Student: The target is a bacterial flavin reductase like domain-containing protein: MDHATTYLTKVDINSLQFNPCIEIGRNWMLITGGSPDAWNTMTASWGGMGHLWNKDVCFIFVRRNRHTWKFIQEGELFALSFFDASWKKALAYCGSVSGRDVDKTVETGLQPLALPGGSVTFRQARLVVECRKLYTGQIAPEGFLDPSLLDFYPEKQWHDMYVGEIIGLFSGRTE

The starting nanobody, numbered sequentially, is: QVQLVESGGGLVQPGRSLRLSCAASGYIFEGALLAWYRQAPGKQRELVASIYDEDFIDYADSVKGRFTISRDNGKNTVYLQMNSLKPEDTAVYYCNVGLEDYWGQGTQVTVSS

Structure prediction before any mutation:
């Protein structure tokens, strides 16, 4: 697996212009768990970025029935990868199939790269956020103040929540 | 409030066809990843078909060549045309917006002689 620093440039969070509502909710992202030797990725439209415990952090939400969940749960790191619009169909594909059943890189043409912290991203990514896990929790059923949100959980397949410290930011190279 | 409403289920003989529809209120389907799932008694819910646009459609192996997913963004509706139905297709069929995790209430399809 090639190294991310061959294709991506490290950037400072202070120069980042990033609206999480748009970039995650509308443009989507890949959440990747595991290491270069064993990794898995999934498309997500839920998440956040903020500041907590005097750290810059990301928030991710993953159902336990997703193949990627095991890689995120068992590893220390996860990575968020964002793409321009030309890759939206690849993200749709990654959101509709399980990495258990197919090799998503073969089907989409995404090329995996090893990140400096030991996680995985893709050569085609426009922006990459490498995170170290700090905390795990769950969207718990007793926490719903708006009971209509339980409609997202017809089989009680709650999301696990992970808070990750941002340990690296990388930008894709422009031509 | 988002609601997904499935229709078109019923009891049919093997070899016949059904067309399922799912209409949304409170959510715009255009640009969304849409799917049909099914769940037979005692089995896990399984993906049947998904569609992003006309160039990005996927089917479970068990339904390829028999089922066709389509969408009509103008009617905010997704369809599943089910041809050559088999007893093994008996299940509750659910409409889904994949990445947003919206689900319909389901419609029963029963294939029996």
């Amino acid at each position: 697996m090639d190294h991310a620093t061959t294709y991506l440039t490290k950037v400072d969070i202070n120069s980042l212009q990033f609206n999480p509502c748009i970039e995650i909710g509308r443009n989507w992202m890949l959440i990747t768990g595991g290491s270069p030797d064993a990794w898995n990725t999934m498309t997500a439209s839920w998440g956040g970025m903020g500041h907590l415990w005097n750290k810059d952090v990301c928030f991710i939400f993953v159902r336990r029935n997703r193949h990627t969940w095991k890689f995120i749960q068992e590893g220390e790191l996860f990575a968020l990868s964002f793409f321009d619009a030309s890759w939206k169909k690849a993200l749709a594909y990654c959101g509709s199939v399980s990495g258990r059943d197919v090799d998503k890189t073969v089907e989409t043409g995404l090329q995996p790269l090893a990140l400096p912290g030991g996680s995985v991203t893709f050569r085609q990514a426009r922006l990459v956020v490498e995170c170290r896990k700090l905390y795990t929790g769950q969207i718990a059923p007793e926490g719903f103040l708006d009971p209509s949100l339980l409609d997202f959980y017809p089989e009680k397949q709650w999301h696990d929540m992970y808070v990750g410290e941002i340990i690296g930011l990388f930008s894709g190279r422009t031509e | 409030q988002v609601q997904l409403v499935e229709s078109g289920g019923g009891l049919v003989q093997p070899g016949r066809s059904l067309r399922l529809s799912c209409a949304a209120s409170g959510y715009i389907f255009e640009g969304a990843l849409l799917a049909w799932y099914r769940q037979a008694p005692g089995k896990q819910r399984e993906l049947v078909a998904s569609i992003y646009d006309e160039d990005f459609i996927d089917y479970a192996d068990s339904v390829k060549g028999r089922f066709t997913i389509s969408r009509d963004n103008g009617k905010n509706t997704v369809y599943l045309q089910m041809n050559s139905l088999k007893p093994e297709d008996t299940a509750v069929y659910y409409c889904n917006v994949g990445l947003e995790d919206y689900w319909g209430q389901g419609t029963q399809v029963t294939v029996s002689s």

Tutor: All structures and binding effects here are computed estimates that experiments would have to confirm.

Student: The first trial is D58Y, in the binder's CDR2, where the aspartate only grazes the target's V97. What happens?

Tutor: It ranks far better and becomes the template. Y58 rests against the target's Y93, while the binder's L47 and S50 gain contacts with target S96 and L33 loses one. The larger ring probably covers surface that aspartate cannot reach.

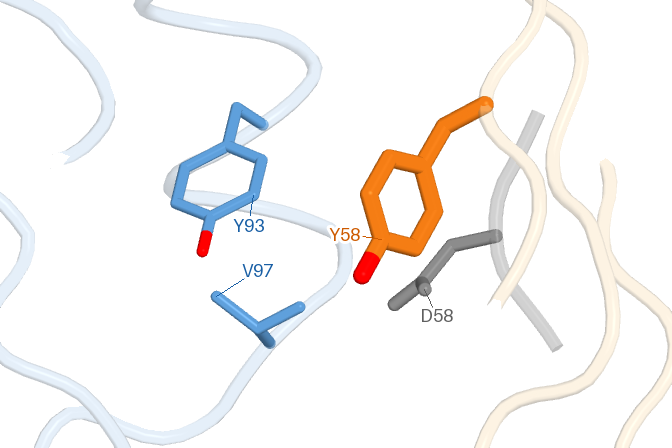
D58Y beside target Y93 and V97, with the old side chain gray, the new one orange and target residues blue. Here and below, any dashes link polar atoms that lie close in one sampled model; a bond that most other predictions lack is treated as absent in the text.

Student: What about Y52W/F56D? In CDR2, Y52 lies against target W28, K88 and A92, and F56 against K89, A92 and Y93.

Tutor: The pair ranks far worse, with no reliable pose. Tryptophan may crowd the site, or aspartate may remove needed nonpolar surface.

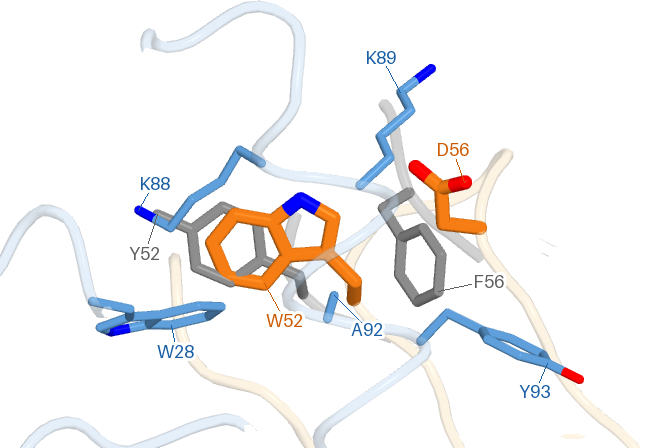
Y52W/F56D with target W28, K88, K89, A92 and Y93.

Student: F56Y/G98W adds a hydroxyl to that same F56 ring and enlarges a CDR3 glycine that has no steady contact.

Tutor: Predicted binding is greatly impaired, and the binder's placement is uncertain. Either addition might be hard to accommodate.

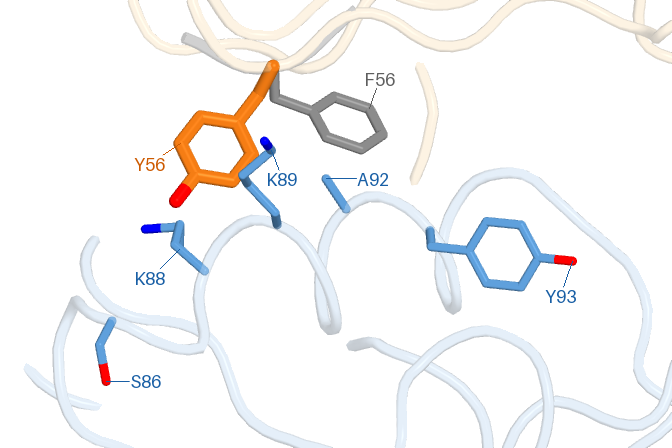
F56Y, laid onto the template's pose, near target S86, K88, K89, A92 and Y93.

Student: And D101L? This CDR3 aspartate leans on the target's R63 and forms a salt bridge with it.

Tutor: That ranks worse. Leucine touches target W46 instead, and binder Y58 leaves Y93. Nonpolar contact apparently does not repay the lost charge pair.

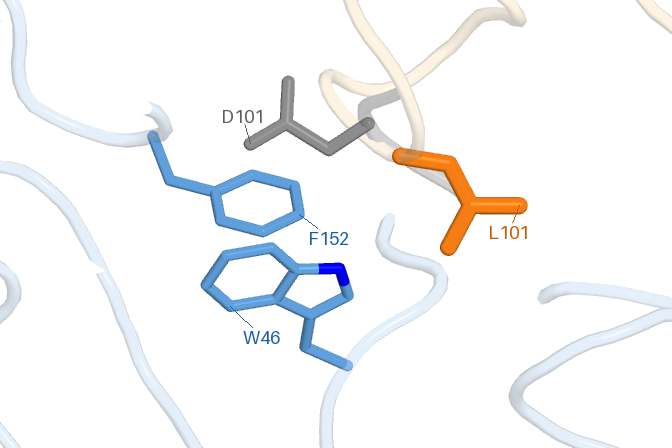
D101L near target W46 and F152, with the old binder laid onto the new pose.

Student: Y58D/E100G/D101A changes the binder residues that touch target Y93, hydrogen-bond to S45 and pair with R63, respectively.

Tutor: The variant ranks far worse and has no dependable pose. Stripping three contacting side chains is probably too much, though their individual costs are unclear.

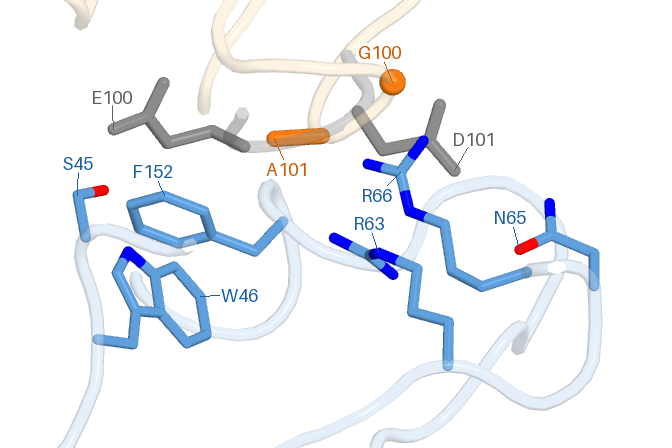
E100G/D101A, laid onto the template's pose, near target S45, W46, R63, N65, R66 and F152.

Student: In E54D/G98K, neither original residue, in CDR2 or CDR3, steadily touches the target. How does it fare?

Tutor: It is predicted to improve binding, so both mutations enter the template. D54 remains out of contact, while K98 hydrogen-bonds to the backbone of target G95. Binder L33 gains W28, and framework Q39 and R45 gain E155 and P154, although Y58 leaves Y93. Reaching G95 may help, but neither mutation is tested alone.

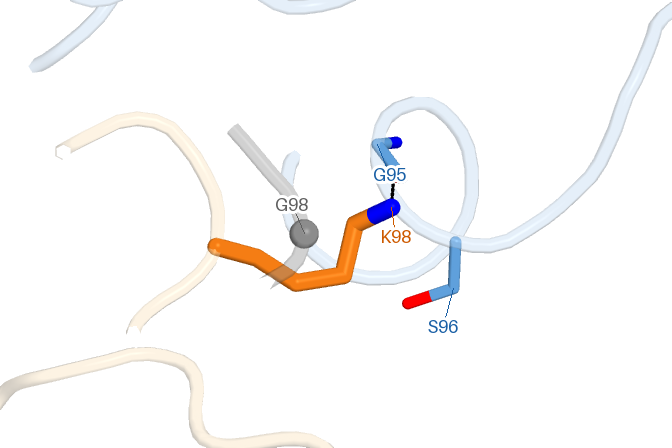
G98K beside target G95 and S96.

Student: Next is Y52Q/L99A. Y52 touches target W28, K88, K89 and A92. L99, in CDR3, sits against W28 and T43, its backbone hydrogen-bonding to S45 and W46.

Tutor: This ranks far worse, and no clear binding arrangement emerges. Both side chains bordering W28 lose nonpolar bulk, a plausible cause.

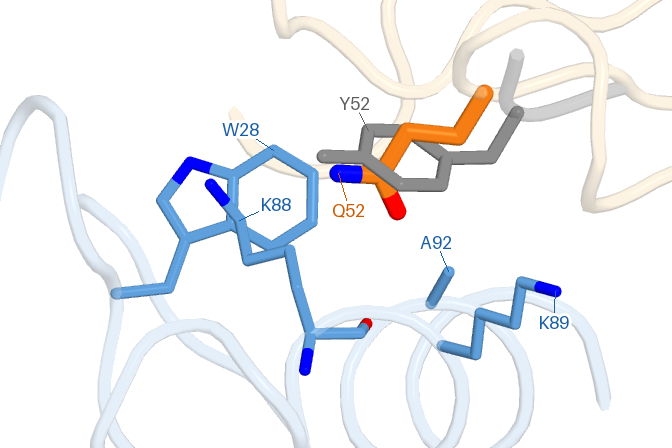
Y52Q with target W28, K88, K89 and A92.

Student: What does L33T do? The CDR1 leucine nestles against target W28 and A92.

Tutor: It is predicted to impair binding severely. Threonine merely brushes A92 and S96. Binder Y52 also loses W28, and L47 and S50 lose S96, suggesting that leucine supports its neighbours as well as filling space.

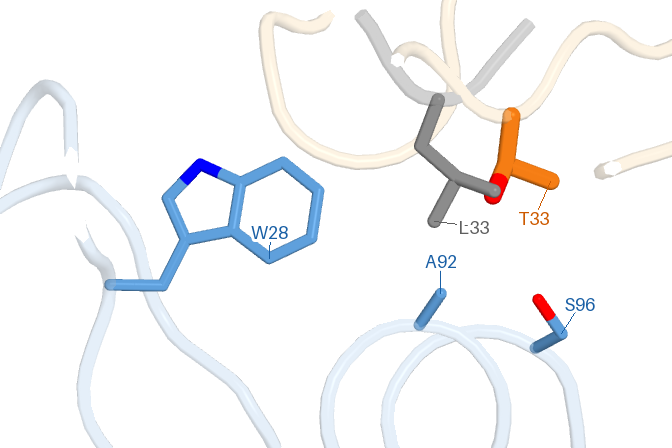
L33T near target W28, A92 and S96.

Student: Consider Y58W/L99E/D101Q. Y58 now rests on target S96 and V97, L99 on W28 and T43, and D101 pairs with R63.

Tutor: Together they rank far worse. W58 keeps the same partners. E99 retains W28 and the backbone bonds but loses T43. Q101 touches W46 and F152, with only a hydrogen bond to R63, and binder E100 releases S45. Putting charge in leucine's place and removing the salt bridge are both suspects.

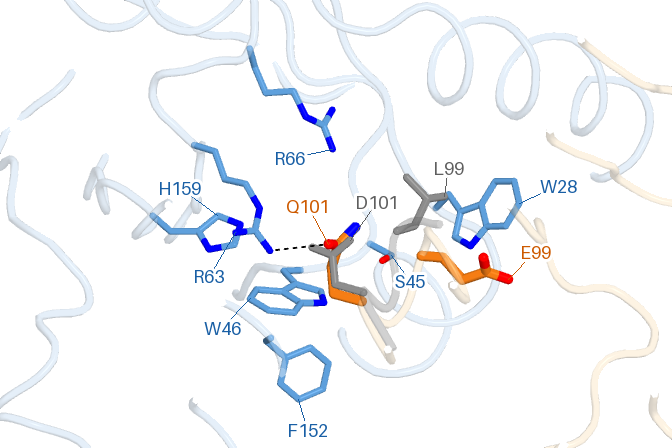
L99E/D101Q among target W28, S45, W46, R63, R66, F152 and H159.

Student: And A32S, at a CDR1 position with no steady target contact?

Tutor: The ranking is essentially unchanged, and the template stays. Serine makes no lasting contact either, which probably explains the indifference.

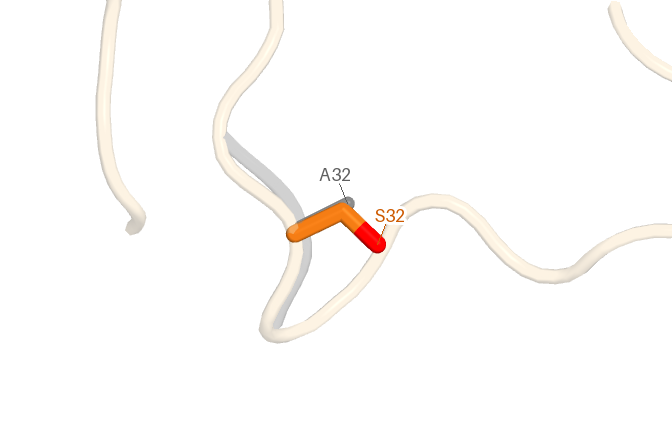
A32S, with no target residue close enough to draw.

Student: Y52P replaces the ring lying across target W28, K88, K89 and A92.

Tutor: It ranks far worse. Proline touches only A92, and binder F56 shifts from A92 and S96 to K89. The lost aromatic surface likely matters, and proline may also distort the loop.

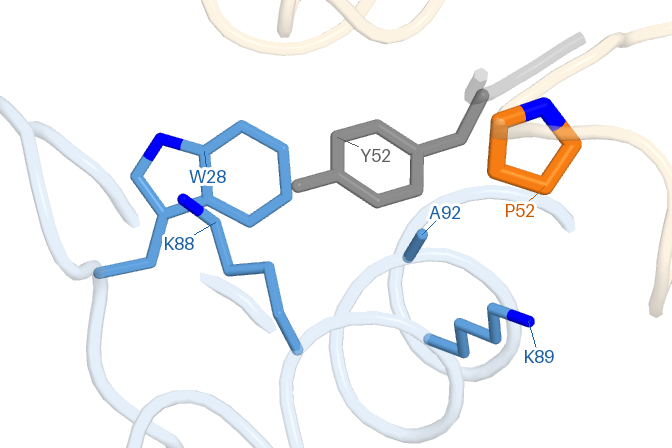
Y52P with target W28, K88, K89 and A92.

Student: How about Y52E/E100L, changing that same tyrosine and the CDR3 glutamate that hydrogen-bonds to target S45?

Tutor: Predicted binding is heavily impaired, with no trustworthy pose. Losing Y52 could be enough, given the proline result, so this says little about E100.

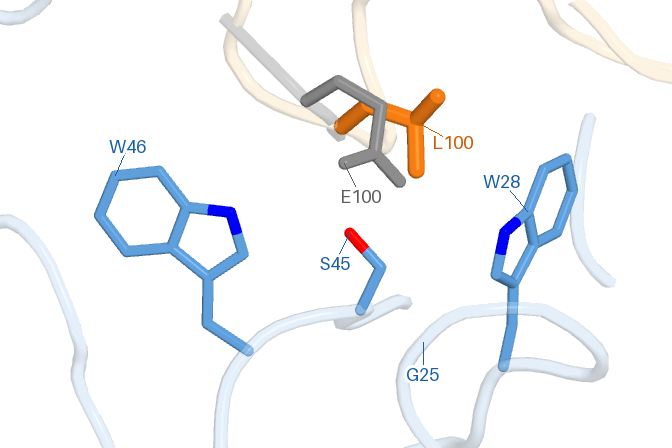
E100L near target G25, W28, S45 and W46.

Student: L99V shortens the side chain against target W28 and T43, where the backbone bonds to S45 and W46.

Tutor: Valine ranks worse. It touches W28, T43, A44 and S45, but loses the W46 backbone bond, and binder L33 and Y52 both leave W28. Leucine's length and shape seem to seat the surrounding residues better.

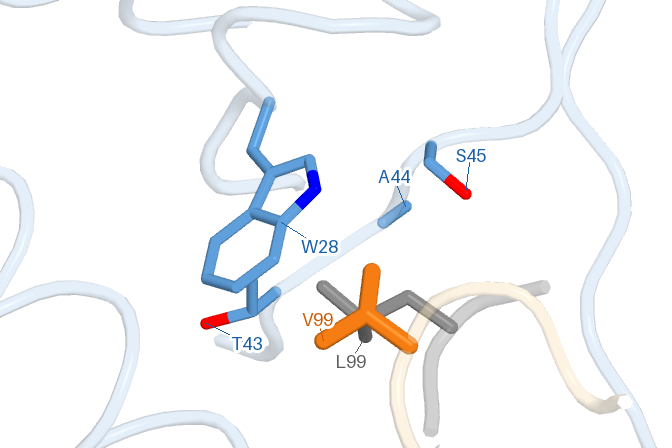
L99V against target W28, T43, A44 and S45.

Student: Then A32S/I57T/K98I. A32 and the CDR2 residue I57 lack steady contacts, while K98 hydrogen-bonds to target G95.

Tutor: This ranks better and becomes the template. S32 and T57 stay out of contact, and I98 only skims G95 and S96, so the lysine's bond appears dispensable. Binder F56, Y58 and L99 gain K89, Y93 and S45 respectively, while Q39 and R45 lose contacts. The loops may settle better, but the contacts single out no mutation, and A32S alone is neutral.

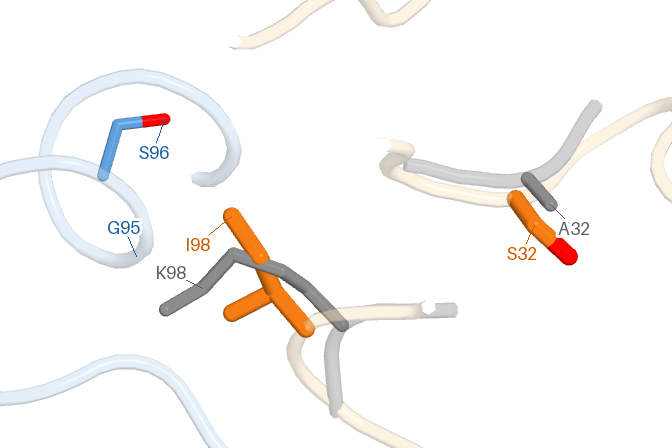
K98I/A32S, with target G95 and S96.

Student: What of D101W? The aspartate pairs with target R63 and touches F152.

Tutor: It is predicted to impair binding, so the template stands. Tryptophan spreads over W46, R63 and F152 but cannot form the salt bridge, and binder F56 and Y58 lose K89 and Y93. As with leucine, nonpolar bulk seems a poor substitute for charge.

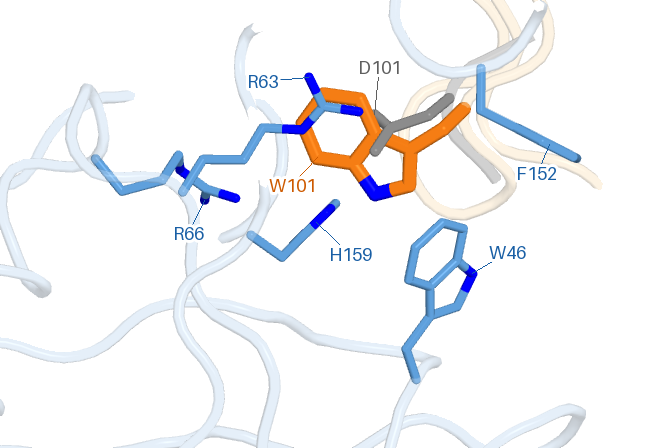
D101W among target W46, R63, R66, F152 and H159.

Student: Which design is best overall?

Tutor: The one carrying A32S/E54D/I57T/D58Y/G98I, which ranks far better than the start and has a confidently predicted interface: QVQLVESGGGLVQPGRSLRLSCAASGYIFEGSLLAWYRQAPGKQRELVASIYDDDFTYYADSVKGRFTISRDNGKNTVYLQMNSLKPEDTAVYYCNVILEDYWGQGTQVTVSS

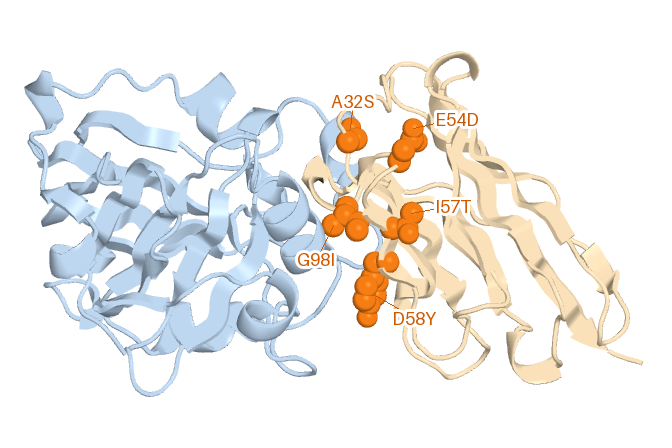
The final complex, with the target pale blue, the binder pale orange and side chains changed from the start as orange spheres.

Student: So what does this target want from a binder?

Tutor: The predictions favor leucines at binder positions 33 and 99 and tyrosine at 52, gathered around target W28, with the backbone of 99 bonding to S45 and W46. They also favor tyrosine at 58, over target Y93, S96 and V97, and aspartate at 101, opposite R63.

The best design also keeps binder F56 against the target's K89–Y93 stretch, D55 paired with K89, L47 and S50 at S96, E100 bonded to S45 and Y102 on F152, though none of these is tested alone. Binder positions 32, 54 and 57 tolerate the small changes tried, and 98 accepts lysine or isoleucine. The predictions argue against shrinking the side chains around W28 or trading the R63 salt bridge for hydrophobic bulk.